User: The target is ribosomal-protein-alanine N-acetyltransferase from Bacillaceae.

Target sequence: MFMTERCELLAISAKDYESVLMLYVDEDVRKYLDGTVDEISFAIRFQMMLESNHYWTVRLKATNEFIGLVCLDTGHDRINTEIGYQFLPAFWGKGYAKEVIEKVIEYGFHSLNLTTIVAETPTLNERACRLLKRVGMKCEKTLKRFGSDQSMFSIQKGAWHRVNNMINR

Starting minibinder sequence: DDREEIRRLYREAARAAERGDEEGFNRYYSRLVTEIKARREEFLEAVREIFREDPALARVLAEFLAEQYGGR

Computed backbone of the complex, before any changes:
Amino acid sequence: MFMTERCELLAISAKDYESVLMLYVDEDVRKYLDGTVDEISFAIRFQMMLESNHYWTVRLKATNEFIGLVCLDTGHDRINTEIGYQFLPAFWGKGYAKEVIEKVIEYGFHSLNLTTIVAETPTLNERACRLLKRVGMKCEKTLKRFGSDQSMFSIQKGAWHRVNNMINR
Amino acid sequence: DDREEIRRLYREAARAAERGDEEGFNRYYSRLVTEIKARREEFLEAVREIFREDPALARVLAEFLAEQYGGR
């Protein structure tokens, strides 16, 4: 468990099933994530999340509301650790995603001793691309996956040290 | 018990997917749908037990569903 200014990040547990399901059946959340997921497929994915150790639910400290899910998991290249995130639409546009992603990047570099963190999003997902740039990641290349162009972003620990000094003063 | 039946159905669905048996897969999968609606907590525990006992087989169904229903 760890915290941001407004959020609490808790290791995913079996009790989080209904909350996390809300993300996977929401058409707006899933627009750029290959659509909504039926419950059997979700139940199996949820079990894999429980076994991962690096999936966290995001809750508001003030209200204890579930607002999202964030993870560090093996990337599609099976080499780099990838950050993933999903937030409920009611909580978009309020800076929660940026706040949480920055905290998870910091955790990955300093608690997990990672040297590189990557993120991948469809190139057409301009909102996600802007968010990843705002947290200090750079677009390294475009790939073809899932029948569409994907933008791969990365950040190195050394570059994060500079961004962290500018942001967290 | 109910978890034993869910584990059996899961394994049979995974085996049917692996061998390309569409009729068998649809039969076992529809029964799994019934089980999760009726007994979600027992379903989740059963799936956890399969991942512990036979992770390779457990992942066969997980990967099959990811290909069919959006595992991206």
């Amino acid at each position: 468990m760890f915290m941001t200014e407004r959020c609490e990040l808790l290791a995913i547990s079996a009790k989080d099933y209904e909350s996390v399901l809300m993300l996977y059946v929401d058409e707006d959340v899933r627009k750029y994530l290959d659509g909504t997921v039926d419950e059997i497929s979700f139940a199996i994915r949820f079990q894999m999340m429980l076994e991962s150790n690096h999936y966290w639910t995001v809750r508001l400290k003030a209200t204890n509301e579930f607002i999202g899910l964030v993870c560090l998991d093996t990337g599609h290249d099976r080499i780099n650790t990838e950050i993933g995130y999903q937030f409920l639409p009611a909580f978009w546009g309020k800076g929660y995603a940026k706040e949480v992603i920055e905290k998870v990047i910091e955790y990955g570099f300093h608690s997990l001793n990672l040297t590189t963190i990557v993120a991948e999003t469809p190139t057409l997902n301009e909102r996600a691309c802007r968010l990843l740039k705002r947290v200090g990641m750079k677009c390294e290349k475009t790939l073809k996956r899932f029948g569409s162009d994907q933008s791969m972003f990365s950040i190195q620990k050394g570059a994060w040290h500079r961004v962290n000094n500018m942001i967290n003063r | 018990d109910d978890r034993e039946e869910i584990r059996r159905l899961y394994r049979e669905a995974a085996r049917a997917a692996e061998r390309g048996d569409e009729e068998g897969f649809n039969r076992y999968y529809s029964r799994l749908v019934t089980e999760i609606k009726a007994r979600r907590e027992e379903f989740l525990e059963a799936v956890r037990e399969i991942f512990r006992e036979d992770p390779a087989l457990a992942r066969v169904l997980a990967e099959f569903l990811a290909e069919q229903y959006g595992g991206r």

All structures and outcomes here come from a prediction model rather than measurement, and real binding may differ.

What does Gly71→Glu do in the binder?

Advisor: This loop glycine only grazes the target's Asp34 and Arg45. The substitution is predicted to be harmless. The glutamate brushes Arg45 without forming a salt bridge, so its charge appears to go unused. The starting design remains the baseline.

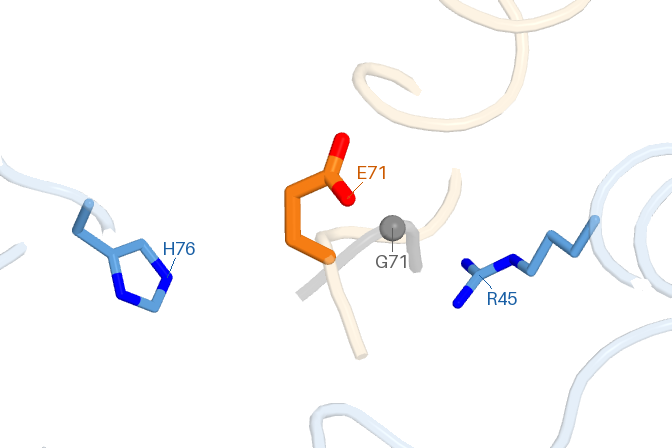
Gly71→Glu near the target's Arg45 and His76, with the old side chain in gray, the new one in orange and target residues in blue. Only one of the repeated predictions is pictured each time, with dashes for its possible hydrogen bonds; the text counts only contacts that most of the models share.

User: What about Ala56→Pro?

Advisor: Ala56, in the binder's fourth helix, has no consistent contact with the target. Predicted binding is unchanged. Proline makes no lasting contact either, which probably explains the indifference, and it is not kept.

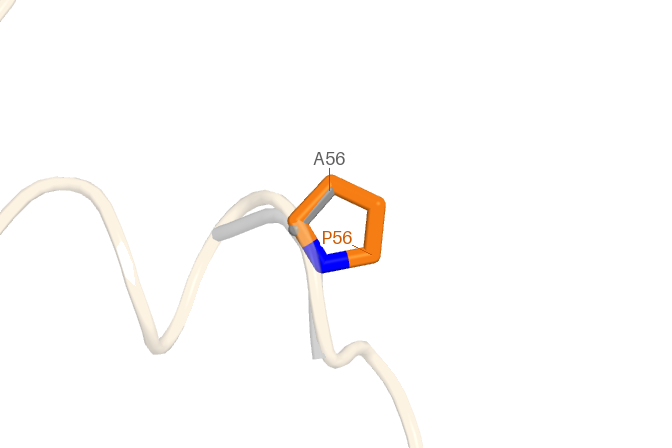
Ala56→Pro, with the old binder overlaid on the new pose and no target residue close enough to show.

User: How does Ile36→Phe/Arg72→Tyr fare?

Advisor: Ile36, in the second helix, lies against the target's Glu39 and Ile40, while Arg72, at the end of the binder's tail, skims the target's Arg30 and Arg45. This mutant is a far better predicted binder and becomes the baseline.

Phe36 keeps the old contacts and reaches the target's Ala43, and Tyr72 rests on its His76. The binder's Tyr69 also settles onto target Thr36 and Val37, although its Tyr29 loses a hydrogen bond to Asp38. Broader packing along both helix and tail may be responsible, but neither substitution can be credited separately.

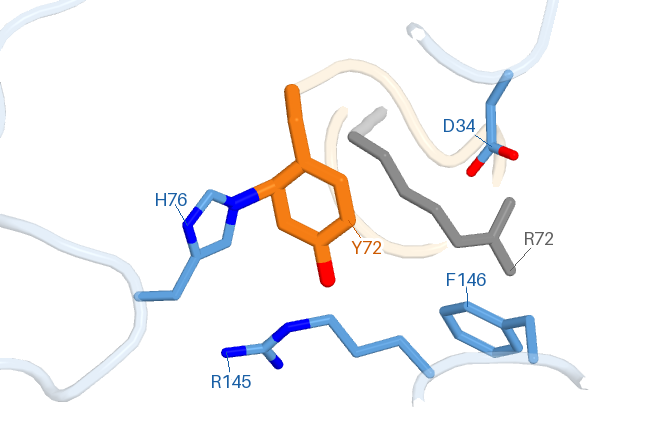
Arg72→Tyr with the target's Asp34, His76, Arg145 and Phe146.

User: And Val47→Gln on that baseline?

Advisor: Val47, in the third helix, packs against the target's Gln47. The calculation disfavors the substitution, so valine stays. The new glutamine only grazes target Ile40, Ala43 and Ile44, and the binder's Arg40 and Phe43 lose their packing on Tyr17 and Ile44, respectively. A longer, polar side chain probably fits poorly beside this hydrophobic patch.

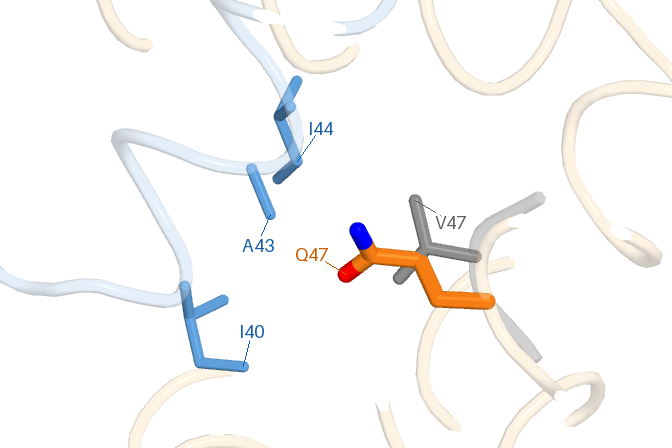
Val47→Gln with the target's Ile40, Ala43 and Ile44, the old binder overlaid on the new pose.

User: What happens with Phe36→Asn?

Advisor: Phe36 covers the target's Glu39, Ile40 and Ala43. Replacing it is predicted to be neutral. Asparagine makes only glancing contact with Ile40, but the binder's Phe43 and Leu44 take over Ala43, which may compensate. The ring seems dispensable here, though the baseline retains it.

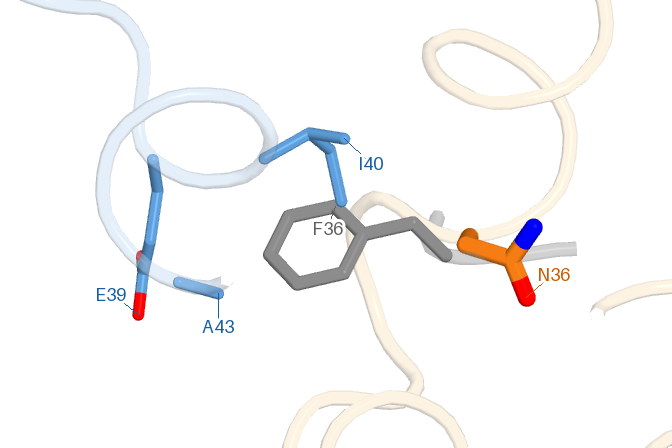
Phe36→Asn with the target's Glu39, Ile40 and Ala43.

User: And Tyr72→Gln?

Advisor: Tyr72 leans on the target's His76. The calculation shows no real preference, and tyrosine stays. Glutamine just brushes target Arg30, Leu33 and Asp34, and the binder's Tyr69 leaves Thr36. Each of the two rings introduced together can therefore be replaced singly, and the contacts leave the source of their large joint gain unresolved.

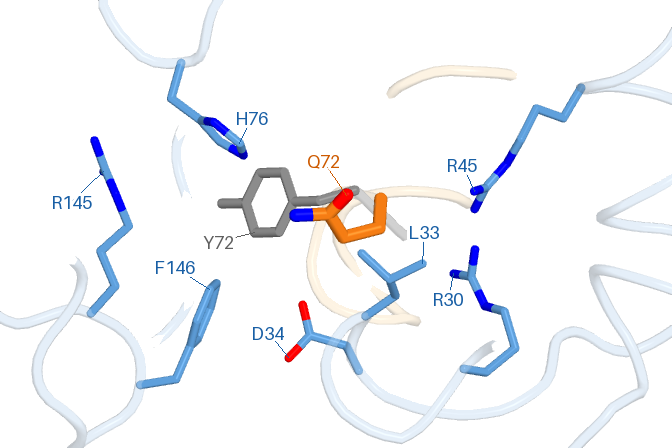
Tyr72→Gln with the target's Arg30, Leu33, Asp34, Arg45, His76, Arg145 and Phe146.

User: What does Arg40→Trp do?

Advisor: Arg40, in the third helix, lies on the target's Tyr17 and forms salt bridges with its Glu18 and Glu39. Predicted binding is reduced, and the mutant is dropped. Tryptophan packs on target Glu39, Ile40 and Ala43 instead, while the binder's Tyr72 comes off His76. This acidic spot likely suits a positive charge better than extra hydrophobic surface.

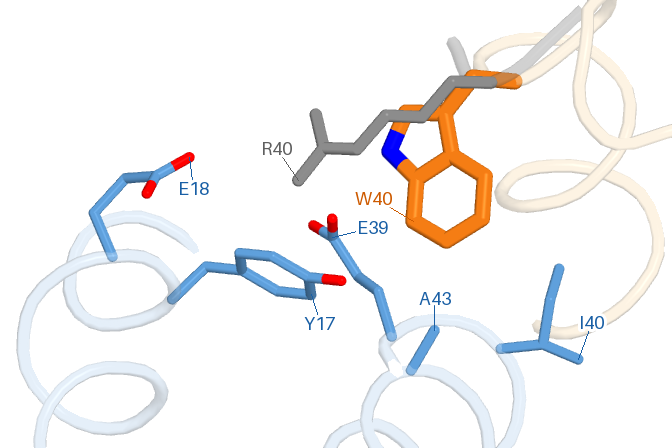
Arg40→Trp with the target's Tyr17, Glu18, Glu39, Ile40 and Ala43.

User: How about Tyr29→Phe/Phe43→Arg?

Advisor: Tyr29, in the second helix, touches the target's Ile40, and Phe43, in the third, touches both Ile40 and Ile44. The pair is predicted to be deleterious and is not kept. Phe29 spreads over target Ile40, Ser41 and Ile44, but Arg43 holds only Ile40, and the binder's Phe36 slips off Glu39 and Ile40. A charge beside the isoleucines is a plausible cause, though the missing hydroxyl could also matter.

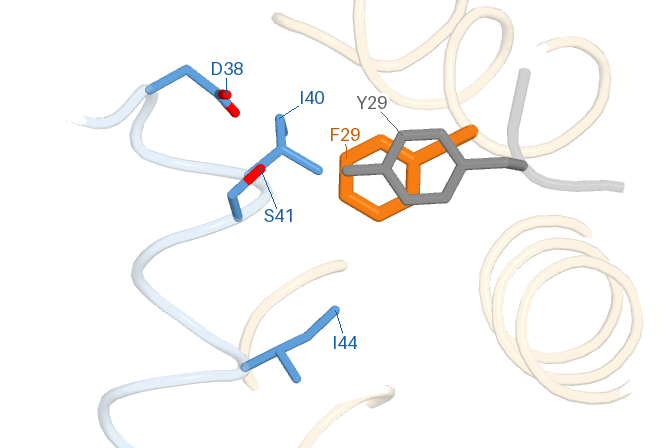
Tyr29→Phe with the target's Asp38, Ile40, Ser41 and Ile44.

User: What about Phe36→Met?

Advisor: The phenylalanine spans the target's Glu39, Ile40 and Ala43. Methionine is predicted to be harmless, and the baseline stands. It contacts only Glu39, while the binder's Val47 and Leu61 close on target Ile44 as its Phe43 moves off. As with asparagine, neighbors seem able to make up for less packing at position 36.

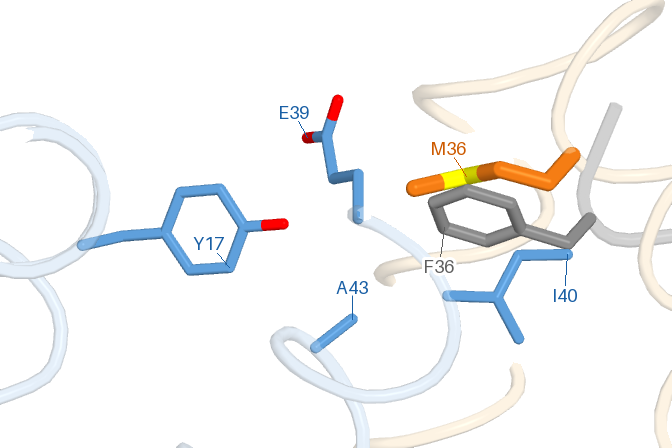
Phe36→Met with the target's Tyr17, Glu39, Ile40 and Ala43.

User: And Phe43→Glu/Tyr69→Leu?

Advisor: Phe43 sits on the target's Ile40 and Ile44, and Tyr69, in the tail, on its loop residues Thr36 and Val37. The mutant is a far poorer predicted binder and is set aside. The model cannot place it on the target with confidence, so there are no reliable new contacts. Putting a carboxylate against the isoleucines is probably costly, but losing the Tyr69 ring may contribute too.

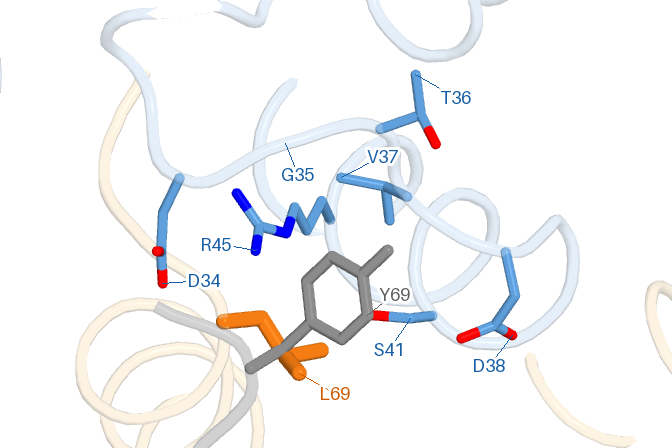
Tyr69→Leu with the target's Asp34, Gly35, Thr36, Val37, Asp38, Ser41 and Arg45.

User: What comes of Phe51→Trp/Leu61→Trp?

Advisor: Phe51, in the third helix, packs against the target's Gln47, Met48 and Glu51, while Leu61, in the fourth, scarcely reaches its Ile44. The calculation strongly disfavors this pair, leaving the baseline in place. Trp51 keeps the same partners and Trp61 presses on Ile44, but the binder's Phe36, Phe43 and Tyr69 lose Ile40, Ile44 and Thr36, respectively. The added bulk may pry the rest of the interface loose, with either tryptophan or both to blame.

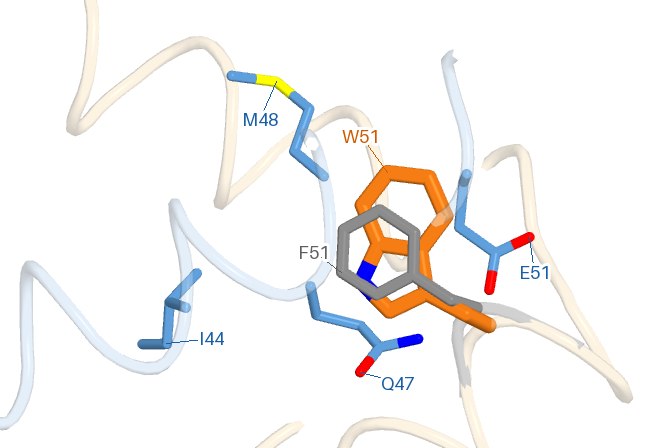
Phe51→Trp with the target's Ile44, Gln47, Met48 and Glu51.

User: How does Leu32→Phe fare?

Advisor: Leu32, in the second helix, makes slight contact with the target's Ile40. Predicted binding stays about level, so leucine remains. The ring reaches target Ile40 and Ile44, and the binder's Arg59 gains a salt bridge with Glu51. However, its Arg40, Phe43 and Tyr69 give up contacts, so gains and losses seem to cancel.

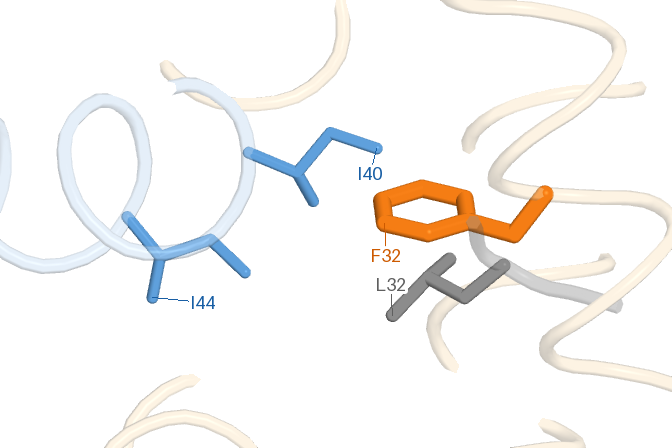
Leu32→Phe with the target's Ile40 and Ile44.

User: And Arg48→Tyr?

Advisor: Arg48, in the third helix, rests against the target's Gln47. The substitution is predicted to be neutral and is not carried forward. Tyrosine rests against the same glutamine, suggesting that this contact needs no positive charge.

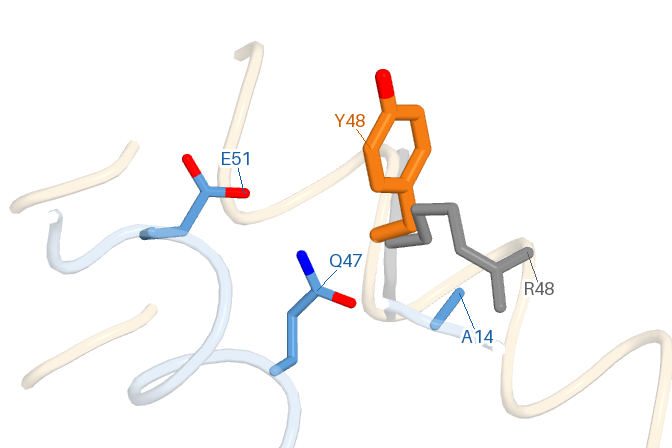
Arg48→Tyr with the target's Ala14, Gln47 and Glu51.

User: What does Leu44→Phe do?

Advisor: Leu44, also in the third helix, contacts the target's Tyr17. Predicted binding is improved, and this mutant becomes the baseline. Phe44 touches both Tyr17 and the target's Ala43, although the binder's Arg40 stops packing on Tyr17. The larger ring probably fills the space between the tyrosine and the small alanine more completely.

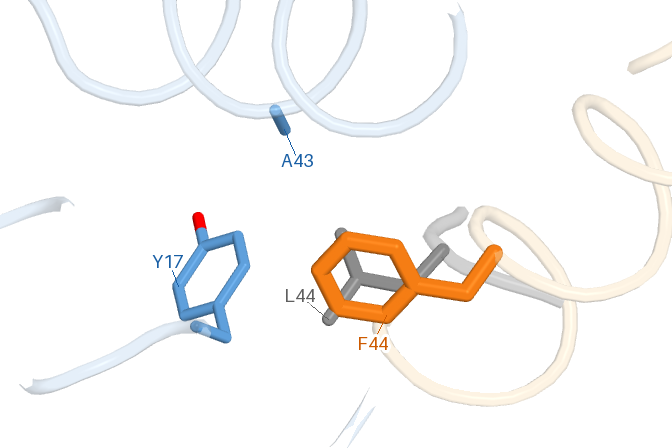
Leu44→Phe with the target's Tyr17 and Ala43.

User: What about Phe51→Tyr?

Advisor: Phe51 lies across the target's Gln47, Met48 and Glu51. Tyrosine is predicted to be beneficial and joins the baseline. It keeps those partners, while the binder's Arg40 returns to Tyr17 with a hydrogen bond, its Arg59 hydrogen-bonds to Ser52, and its Arg48 leaves Gln47. The hydroxyl may suit these partly polar surroundings, but it shows no hydrogen bond of its own to the target, so the benefit could be indirect.

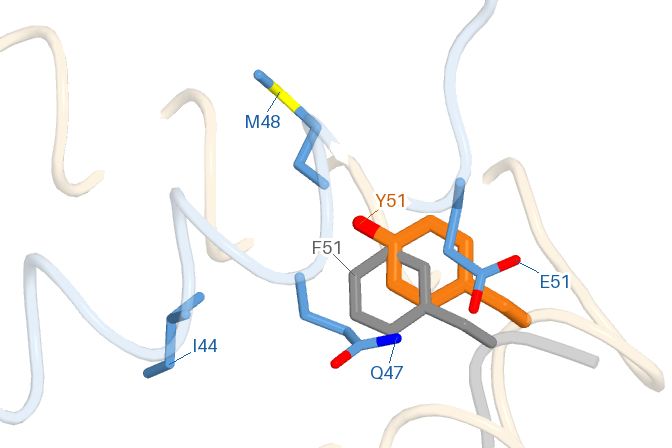
Phe51→Tyr with the target's Ile44, Gln47, Met48 and Glu51.

User: And Leu65→Val/Tyr72→Arg?

Advisor: Leu65, in the fourth helix, packs on the target's Ser41 and Ile44. In this baseline, Tyr72 nestles against target Leu33, His76 and Glu82, hydrogen-bonds to the latter two, and makes backbone hydrogen bonds with Arg30 and Arg45. The pair is predicted to be harmful and is dropped.

Val65 keeps only Ser41, and the binder's Leu61 also loses Ile44. Arg72 forms salt bridges with target Asp73 and Glu82 but lacks the ring's packing. The new charge pairs apparently cannot repay the lost packing, though the cost cannot be divided between the substitutions.

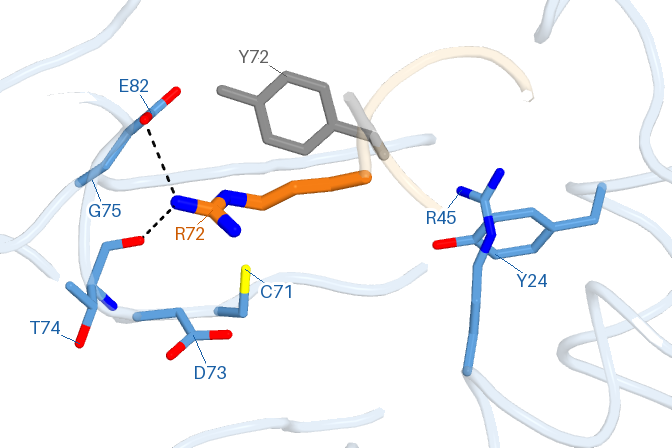
Tyr72→Arg with the target's Tyr24, Arg45, Cys71, Asp73, Thr74, Gly75 and Glu82.

User: What happens with Tyr29→Phe/Tyr51→Phe?

Advisor: Tyr29 packs on the target's Ile40 and hydrogen-bonds to its Ser41, while Tyr51 covers its Gln47, Met48 and Glu51. The mutant is a poorer predicted binder, so both tyrosines stay. The rings keep their packing, but the Ser41 bond disappears, as do the binder's hydrogen bonds from Arg40 to Tyr17 and from Arg59 to Ser52. Undoing the earlier gain at position 51 could explain this alone, leaving the worth of the Tyr29 hydroxyl uncertain.

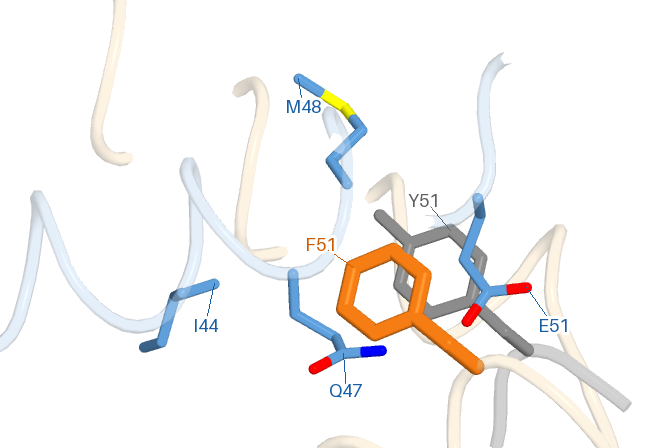
Tyr51→Phe with the target's Ile44, Gln47, Met48 and Glu51.

User: And Gly71→Phe?

Advisor: Gly71 now sits at the fringe of the target's His76 and Phe146. Predicted binding is greatly reduced, and glycine stays. The ring packs on His76, but the binder's Tyr69 loses its backbone hydrogen bond to Arg30 and its contact with Thr36, and its Arg59 loses the bond to Ser52. Glutamate was tolerated here in the starting design, so the likely problem is a bulky ring disturbing a tail that has since settled against the target.

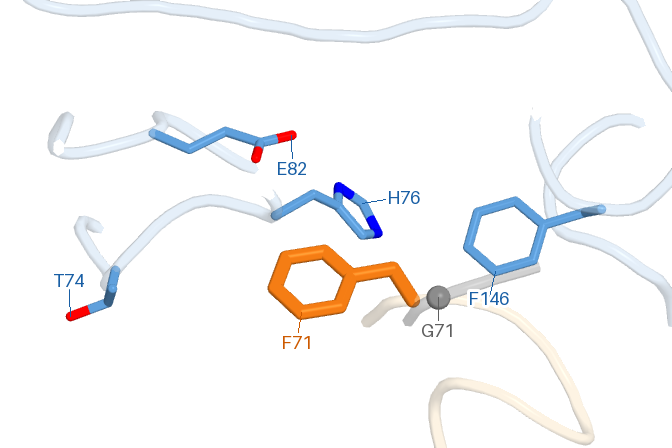
Gly71→Phe with the target's Thr74, His76, Glu82 and Phe146.

User: Which design comes out best overall?

Advisor: The one carrying Ile36→Phe/Leu44→Phe/Phe51→Tyr/Arg72→Tyr. It is a far better predicted binder than the starting design, and its interface is modelled with confidence.

Final sequence: DDREEIRRLYREAARAAERGDEEGFNRYYSRLVTEFKARREEFFEAVREIYREDPALARVLAEFLAEQYGGY

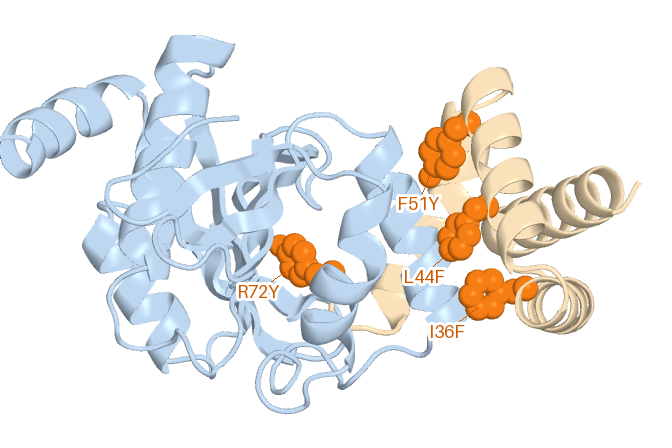
The final complex, with the target in pale blue, the binder in pale orange and the side chains that differ from the start as orange spheres.

User: What does this target want from a binder?

Advisor: The predictions favor hydrophobic cover over the target helix bearing Ile40, Ala43, Ile44 and Met48. The binder supplies it with Tyr10, Tyr29, Val33, Phe36, Phe43, Leu61, Ala62 and Leu65, with a compact Val47 alongside. At the edges, the calculation prefers phenylalanine at binder position 44, against the target's Tyr17 and Ala43; arginine at 40, near its Tyr17 and Glu39; and tyrosine at 51, over its Gln47, Met48 and Glu51.

The binder's tail adds a further modelled grip, with Tyr69 on the target's Thr36 and Val37, a small Gly71, and Tyr72 against Leu33, His76 and Glu82. Positions 32, 36, 48 and 56 tolerate the alternatives tried, and 72 accepts glutamine in an earlier baseline.

The predictions argue against glutamine at binder position 47, tryptophan at 40 and phenylalanine at 71. They also caution against a charge at 43, tryptophans at 51 and 61, and valine at 65 with arginine at 72, though that evidence comes only from paired substitutions. Extra bulk is favored where it appears to fill a gap while leaving the rest of the interface largely in place.